Student: The target is an Hpt domain protein from Marinomonas.

Target sequence: MVVDHPHFKSLKDILGRDKLVKVARSYEQDSQAKLIALEQAVQADDLDDVTHLSHSLKSASSNLALVSLASLFAQMEANASQGQTDALGELLQAAKAEYPAALRTLHELL

Starting nanobody: EVQLVESGGGLVQPGRSLTLSCAASGFTSDAYVAGWYRQAPGKQRELVAAILFGFTNYADSVKGRFTISRDNAKNSIYLQMNSLRPEDTALYYCAIHIYDVSILGNDKREQYWGQGTQVTVSS

Co-folded model of the target and the binder:
């Protein structure tokens, strides 16, 4: 499930389509930059940065109903905050693979 | 447990201003949709203003007069109400939408409401 449709409909009802388009555009720009920074943090074993970036990406993705992507970032956050590094590389690759599908679905639902 | 506590309502004369506050607690996300709603006697509850990531939406009847804002450090949502009119008289509610994704698949899609604060605009 790439998007939770009931939550996405709630966003449209509350913010209106025009404002939600602007939110989605802002999300896309910010998430692209943070995903690049997250990859660099994983490569550097900077677990504080991984935790912080993953938390931010999880929160933003969750609020836009991007549930698959948010789950991957939640797992990265949980692992990094507990000092566990074994799964971070695989989770990052999964998130990078999911990201285009999440953005495509988000744009189709606007 | 998520709690929303509104304050700042009262009786004011037409043309005056009020600031409503909503103190939010019991959650860890700073990426949530917050809003102010109002319900006048005999009418349906209506959205007044909403905010997500700094982007705002307003009911047509309050545009230019009301401003929603949030202070993430205080976890508070505000409604600045200027140029108040008798038709703004209502019970005003703070509400938030949180979607919290769980690793274990126990996702939470929650809408939380305060008890409301009365605004009365009368001579």
């Amino acid at each position: 499930m790439v998007v939770d449709h009931p939550h996405f409909k709630s966003l449209k009802d509350i913010l209106g389509r025009d404002k939600l388009v602007k939110v989605a555009r802002s999300y896309e720009q910010d998430s692209q930059a943070k995903l690049i920074a997250l990859e660099q943090a994983v490569q550097a074993d900077d677990l504080d940065d991984v935790t912080h970036l993953s938390h931010s990406l999880k929160s933003a993705s969750s609020n836009l109903a991007l549930v698959s992507l948010a789950s991957l970032f939640a797992q990265m956050e949980a692992n990094a905050s507990q000092g566990q590094t074994d799964a971070l590389g695989e989770l990052l690759q999964a998130a990078k693979a999911e990201y285009p599908a999440a953005l495509r679905t988000l744009h189709e639902l606007l | 447990e998520v709690q929303l506590v509104e304050s700042g309502g009262g009786l004011v004369q037409p043309g005056r201003s009020l600031t409503l506050s909503c103190a939010a607690s019991g959650f860890t996300s700073d990426a949530y949709v917050a809003g102010w709603y109002r319900q006048a006697p005999g009418k349906q509850r209506e959205l007044v203003a909403a905010i997500l990531f700094g982007f705002t939406n307003y009911a047509d009847s309050v545009k230019g007069r009301f401003t929603i804002s949030r202070d993430n450090a205080k976890n508070s949502i505000y409604l600045q109400m200027n140029s108040l009119r008798p038709e703004d008289t209502a019970l005003y509610y703070c509400a938030i939408h949180i979607y919290d994704v769980s690793i274990l698949g126990n996702d939470k899609r929650e809408q939380y409401w305060g008890q409301g604060t009365q605004v009365t605009v009368s001579s």

Tutor: All structures and outcomes here are computed predictions, untested by experiment.

Student: What does N57L do in the binder's CDR2?

Tutor: Predicted affinity falls sharply. N57 hydrogen-bonds to the backbone of target I14 and L15 and rests against L15. Leucine's side chain cannot make those bonds, a likely cause, though the variant has no reliable pose to inspect.

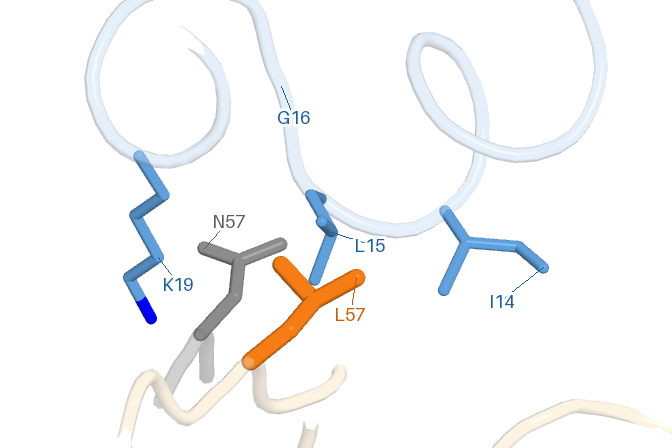
N57L near target I14, L15 and K19, with the old side chain gray, the new one orange and target residues blue. Each close-up shows one of several predicted models, with close polar atoms joined by dashes; the text follows the consensus of the predictions, so the two can differ.

Student: What about L52Y/I103G, in CDR2 and CDR3?

Tutor: Predicted binding is weaker. L52 touches target L15, and I103 lies against target A74 and Q75. Tyrosine adds bulk and glycine removes a side chain, but the new pose is uncertain, and either could be responsible.

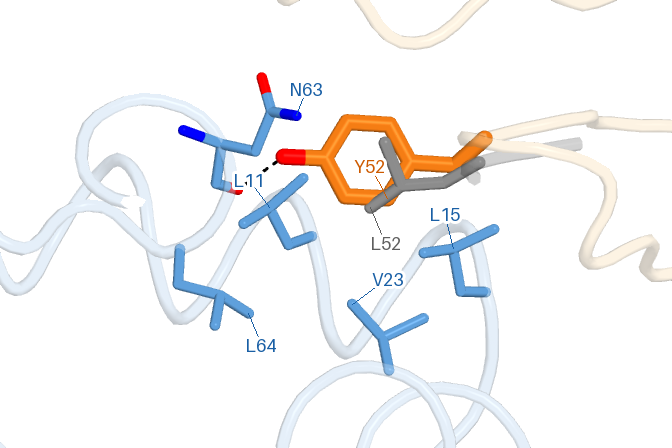
L52Y near target L11, L15, V23 and N63.

Student: And Y99P in CDR3?

Tutor: It ranks far lower. Y99 hydrogen-bonds to target D4 and sits among D4, H7, A65 and V67. Proline's placement is unclear, but it lacks the aromatic ring and hydroxyl and may distort the loop.

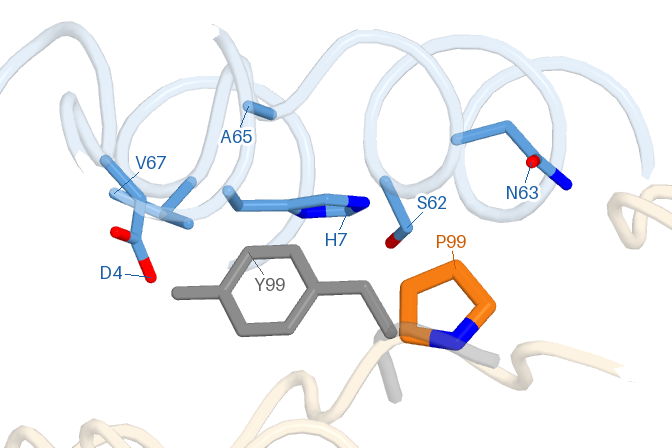
Y99P among target D4, H7, A65 and V67.

Student: Further along CDR3, what comes of R109V?

Tutor: Computed binding goes down. R109 forms a salt bridge with target D4, which valine cannot do. Without a dependable pose, I can only infer that a short, nonpolar side chain suits this spot poorly.

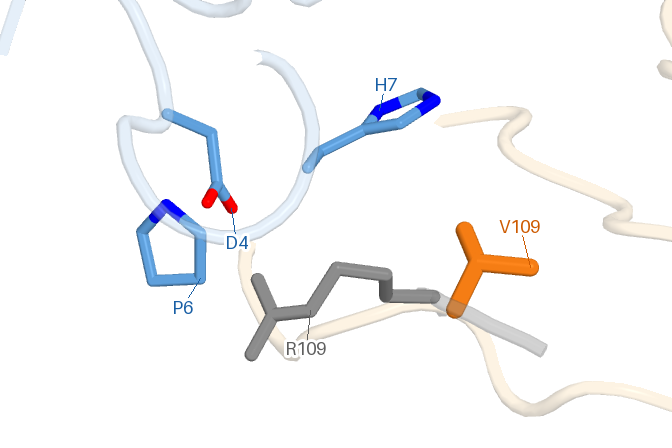
R109V beside target D4, P6 and H7.

Student: How does V101E fare in the same loop?

Tutor: Predicted affinity decreases. V101 nestles against target S62, V67, A70 and S71. Burying a charge on this uncharged patch is probably costly, although glutamate's position is unresolved.

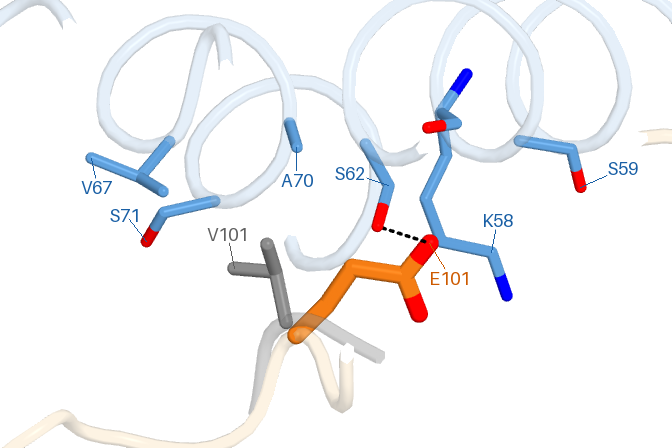
V101E near target S62, V67, A70 and S71.

Student: And V101T?

Tutor: It also ranks lower than the start, again without a trustworthy pose. Threonine keeps valine's shape but swaps a methyl for a hydroxyl, suggesting that the patch around target V67 and A70 prefers a nonpolar partner.

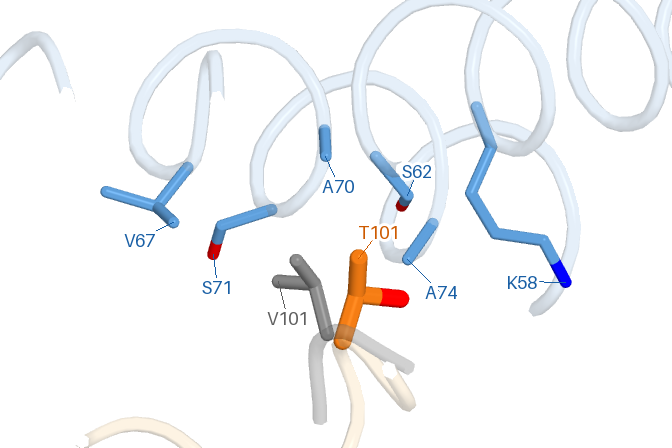
V101T facing target S62, V67, A70 and S71.

Student: What happens with F55D/R109V?

Tutor: Predicted binding is much weaker. In CDR2, F55 leans on target K22, V23 and S26. The new arrangement is uncertain, but the drop exceeds that of R109V alone, so aspartate appears to add a cost, perhaps through lost nonpolar packing.

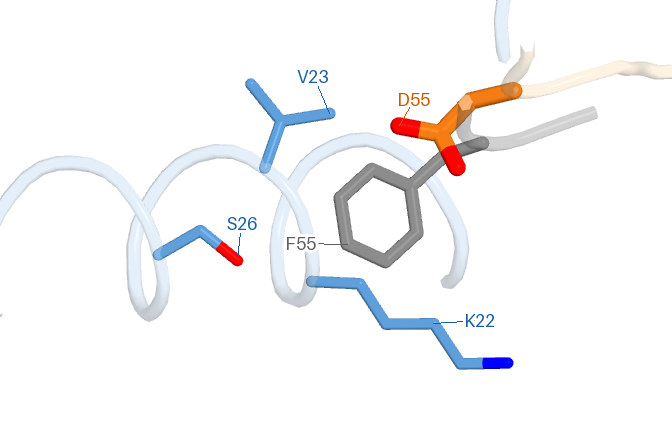
F55D beside target K22, V23 and S26.

Student: What about H97L in CDR3?

Tutor: Predicted affinity rises, making this the best design so far. H97 touches target I14, whereas L97 settles against target H7. A nonpolar side chain may fit better along this helix.

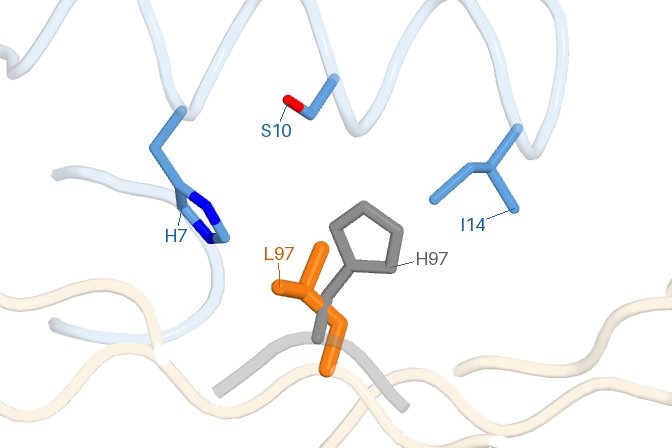
H97L near target H7, S10 and I14.

Student: Building on that, what does Y32N/L97E do?

Tutor: Computed binding goes down steeply. Position 32, in CDR1, only grazes target N63 either way. E97 trades packing on target H7 for a hydrogen bond to target S10, while binder R109 loses its own bond to S10 and binder A31 leaves target S59. The charge at 97 is a plausible cause, but Y32N may contribute.

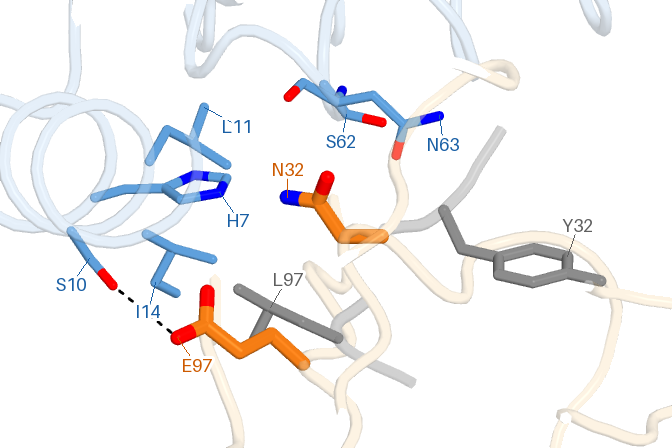
Y32N/L97E with target H7, S10, I14 and N63.

Student: And F55V/I103P, added to the H97L design?

Tutor: Predicted affinity increases, and both mutations join the best design so far. V55 keeps target K22 and V23 and exchanges S26 for K19, which binder N57 now touches too. I103 has no stable contact in the H97L design, whereas P103 rests on target A74 and Q75, possibly steadying the loop. Neither mutation can be credited alone.

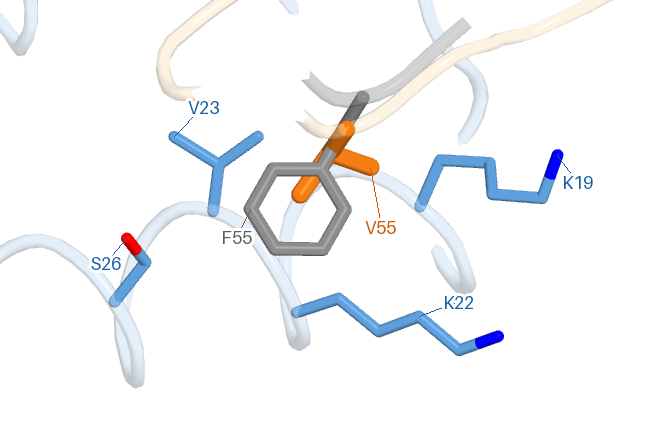
F55V beside target K19, K22, V23 and S26.

Student: What does R109H do from there?

Tutor: Predicted binding is about the same, so R109 stays. Here arginine lies against target H7 and hydrogen-bonds to H7 and S10. Histidine keeps both interactions with H7, suggesting that the bond to S10 is dispensable.

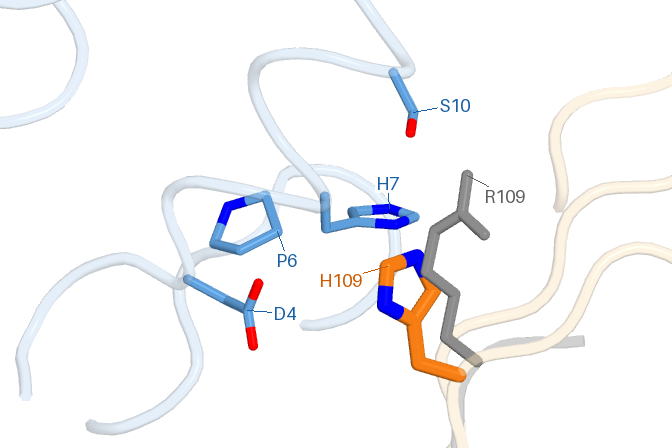
R109H near target D4, H7 and S10.

Student: How about V55L?

Tutor: It ranks far lower. Leucine still touches target K22 and V23, but both it and binder N57 lose target K19, although binder P103 gains a backbone hydrogen bond with target Q75. Valine's compact shape may let CDR2 sit closer to K19.

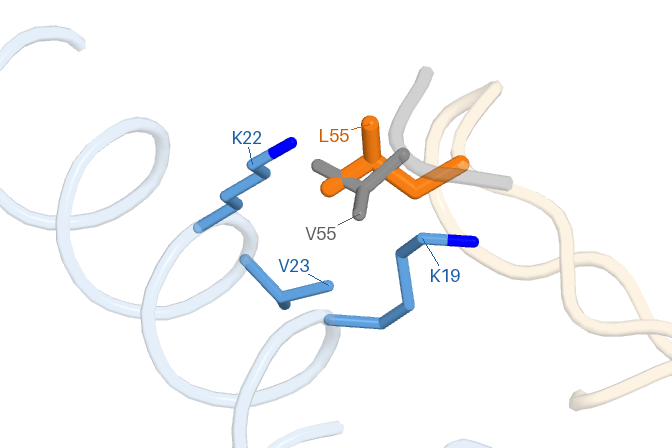
V55L against target K19, K22 and V23.

Student: Back in CDR3, what about Y99G?

Tutor: Predicted affinity falls a long way. Tyrosine's hydrogen bond to target D4 and its packing against D4, H7, S62 and V67 give way to a backbone bond to S62. Binder V101 also loses target S71, and binder P103 loses target A74 and Q75, so tyrosine probably positions the loop.

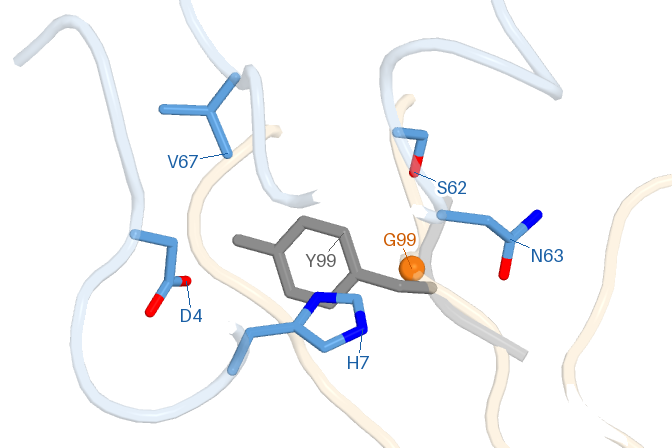
Y99G among target D4, H7, S62 and V67.

Student: And V101W?

Tutor: Computed binding goes down. Valine here touches target S62, A70 and S71. Tryptophan drops S62 and adds V67 and A74, but binder P103 comes away from target A74 and Q75. The large ring seems to displace its neighbor.

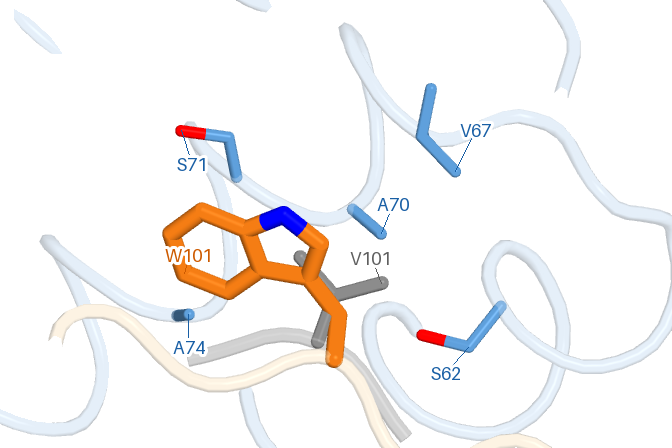
V101W near target V67, A70, S71 and A74.

Student: What does F53A do in CDR2?

Tutor: Predicted binding is stronger, and this becomes the best design so far. F53 presses against target V23, Y27, A60 and L64, while alanine merely brushes V23 and N63. Binder Y99 also loses target V67. These contacts don't explain the gain, though the ring might carry a steric cost.

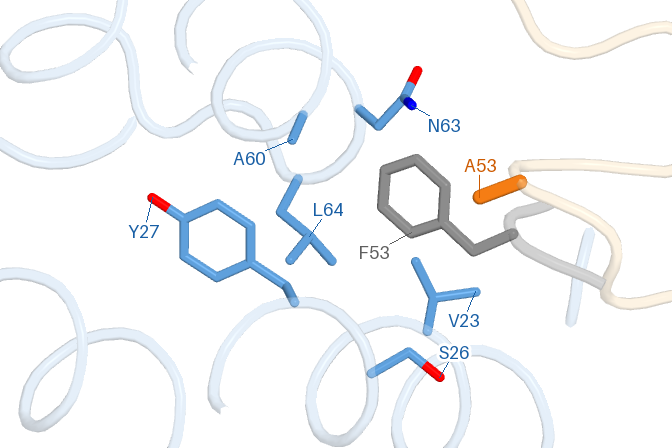
F53A with target V23, Y27, A60, N63 and L64.

Student: With A53 in place, what about N57I?

Tutor: Predicted affinity decreases greatly. Isoleucine still touches target L15 and K19 and adds V23, but the hydrogen bonds to the I14 and L15 backbone disappear. Binder V33, L52 and V55 lose target I14, L15 and K19 respectively, while binder L52 gains target L11 and binder Y99 regains target V67. Together with N57L, this suggests that asparagine's bonds hold the binder in register.

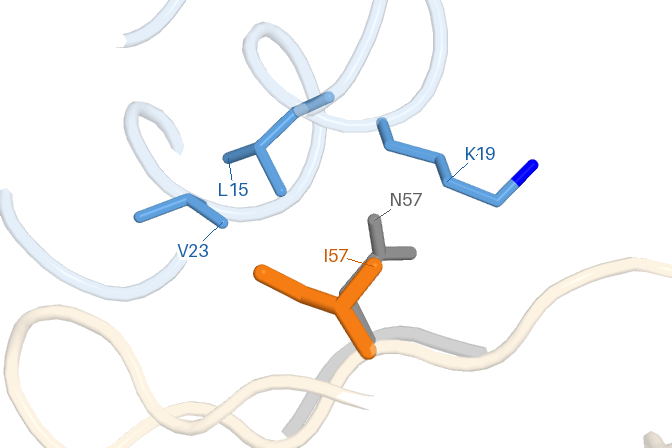
N57I near target L15, K19 and V23, with the old binder laid onto the new pose.

Student: And A53Y?

Tutor: It ranks lower. Where alanine hardly meets the target, tyrosine contacts target S26, Y27, D30 and A60 and hydrogen-bonds to that D30. Binder A31 gains target A60, and binder A31 and Y99 gain backbone bonds with target N63. However, binder L52 loses target N63, and binder V101 loses target V67. Making room for a ring may compromise the fit elsewhere.

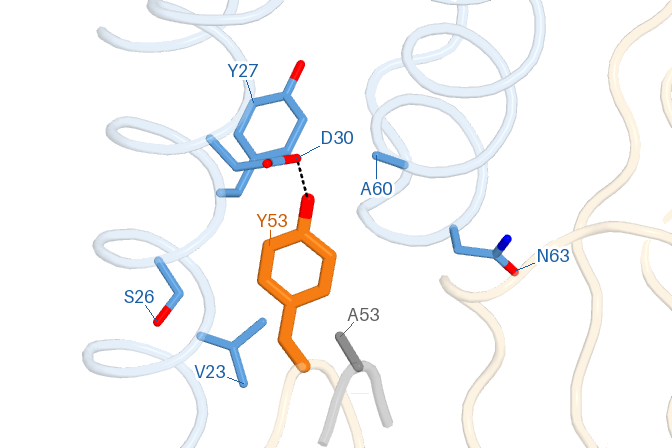
A53Y among target S26, Y27, D30 and A60.

Student: Which design is best overall?

Tutor: The one carrying F53A/F55V/H97L/I103P. Its predicted binding is far stronger than the start's, and its interface is modelled with confidence.

Final sequence: EVQLVESGGGLVQPGRSLTLSCAASGFTSDAYVAGWYRQAPGKQRELVAAILAGVTNYADSVKGRFTISRDNAKNSIYLQMNSLRPEDTALYYCAILIYDVSPLGNDKREQYWGQGTQVTVSS

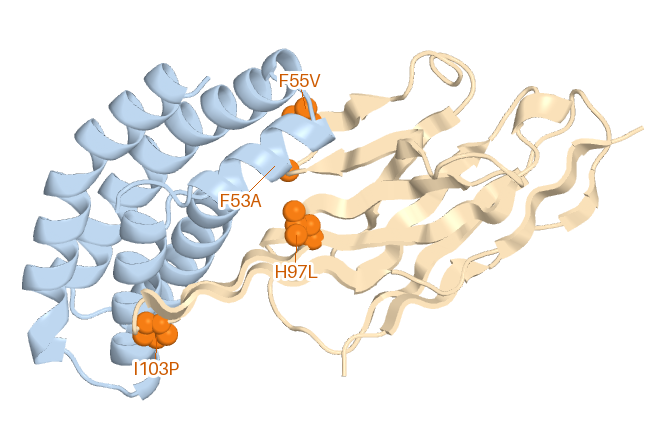
The whole final complex, with the target pale blue, the binder pale orange and side chains that differ from the start as orange spheres.

Student: So what does this target want from a binder?

Tutor: The predictions favor two apparent anchors: asparagine at binder position 57, bonding to the backbone of target I14 and L15, and tyrosine at 99, engaging target D4 and H7. Binder V33, L47 and L52 add nonpolar cover over I14 and L15.

Around these, they favor modest nonpolar side chains: leucine at 97 against target H7, valine at 101 against target V67, A70 and S71, and valine at 55 against target K19, K22 and V23. That last valine comes paired with proline at 103, which lies on target A74, Q75 and A78. Position 53 does best as alanine, and 109 accepts arginine or histidine beside target H7.

They disfavor leucine or isoleucine at 57, losing the tyrosine at 99, aromatic rings at 53, leucine at 55, valine at 109, and polar or bulky residues at 101. Acidic residues at 55 and 97 also look unfavorable, though they appear only in paired mutations. Extra contacts from a larger side chain do not guarantee higher predicted affinity, so check what its neighbors lose.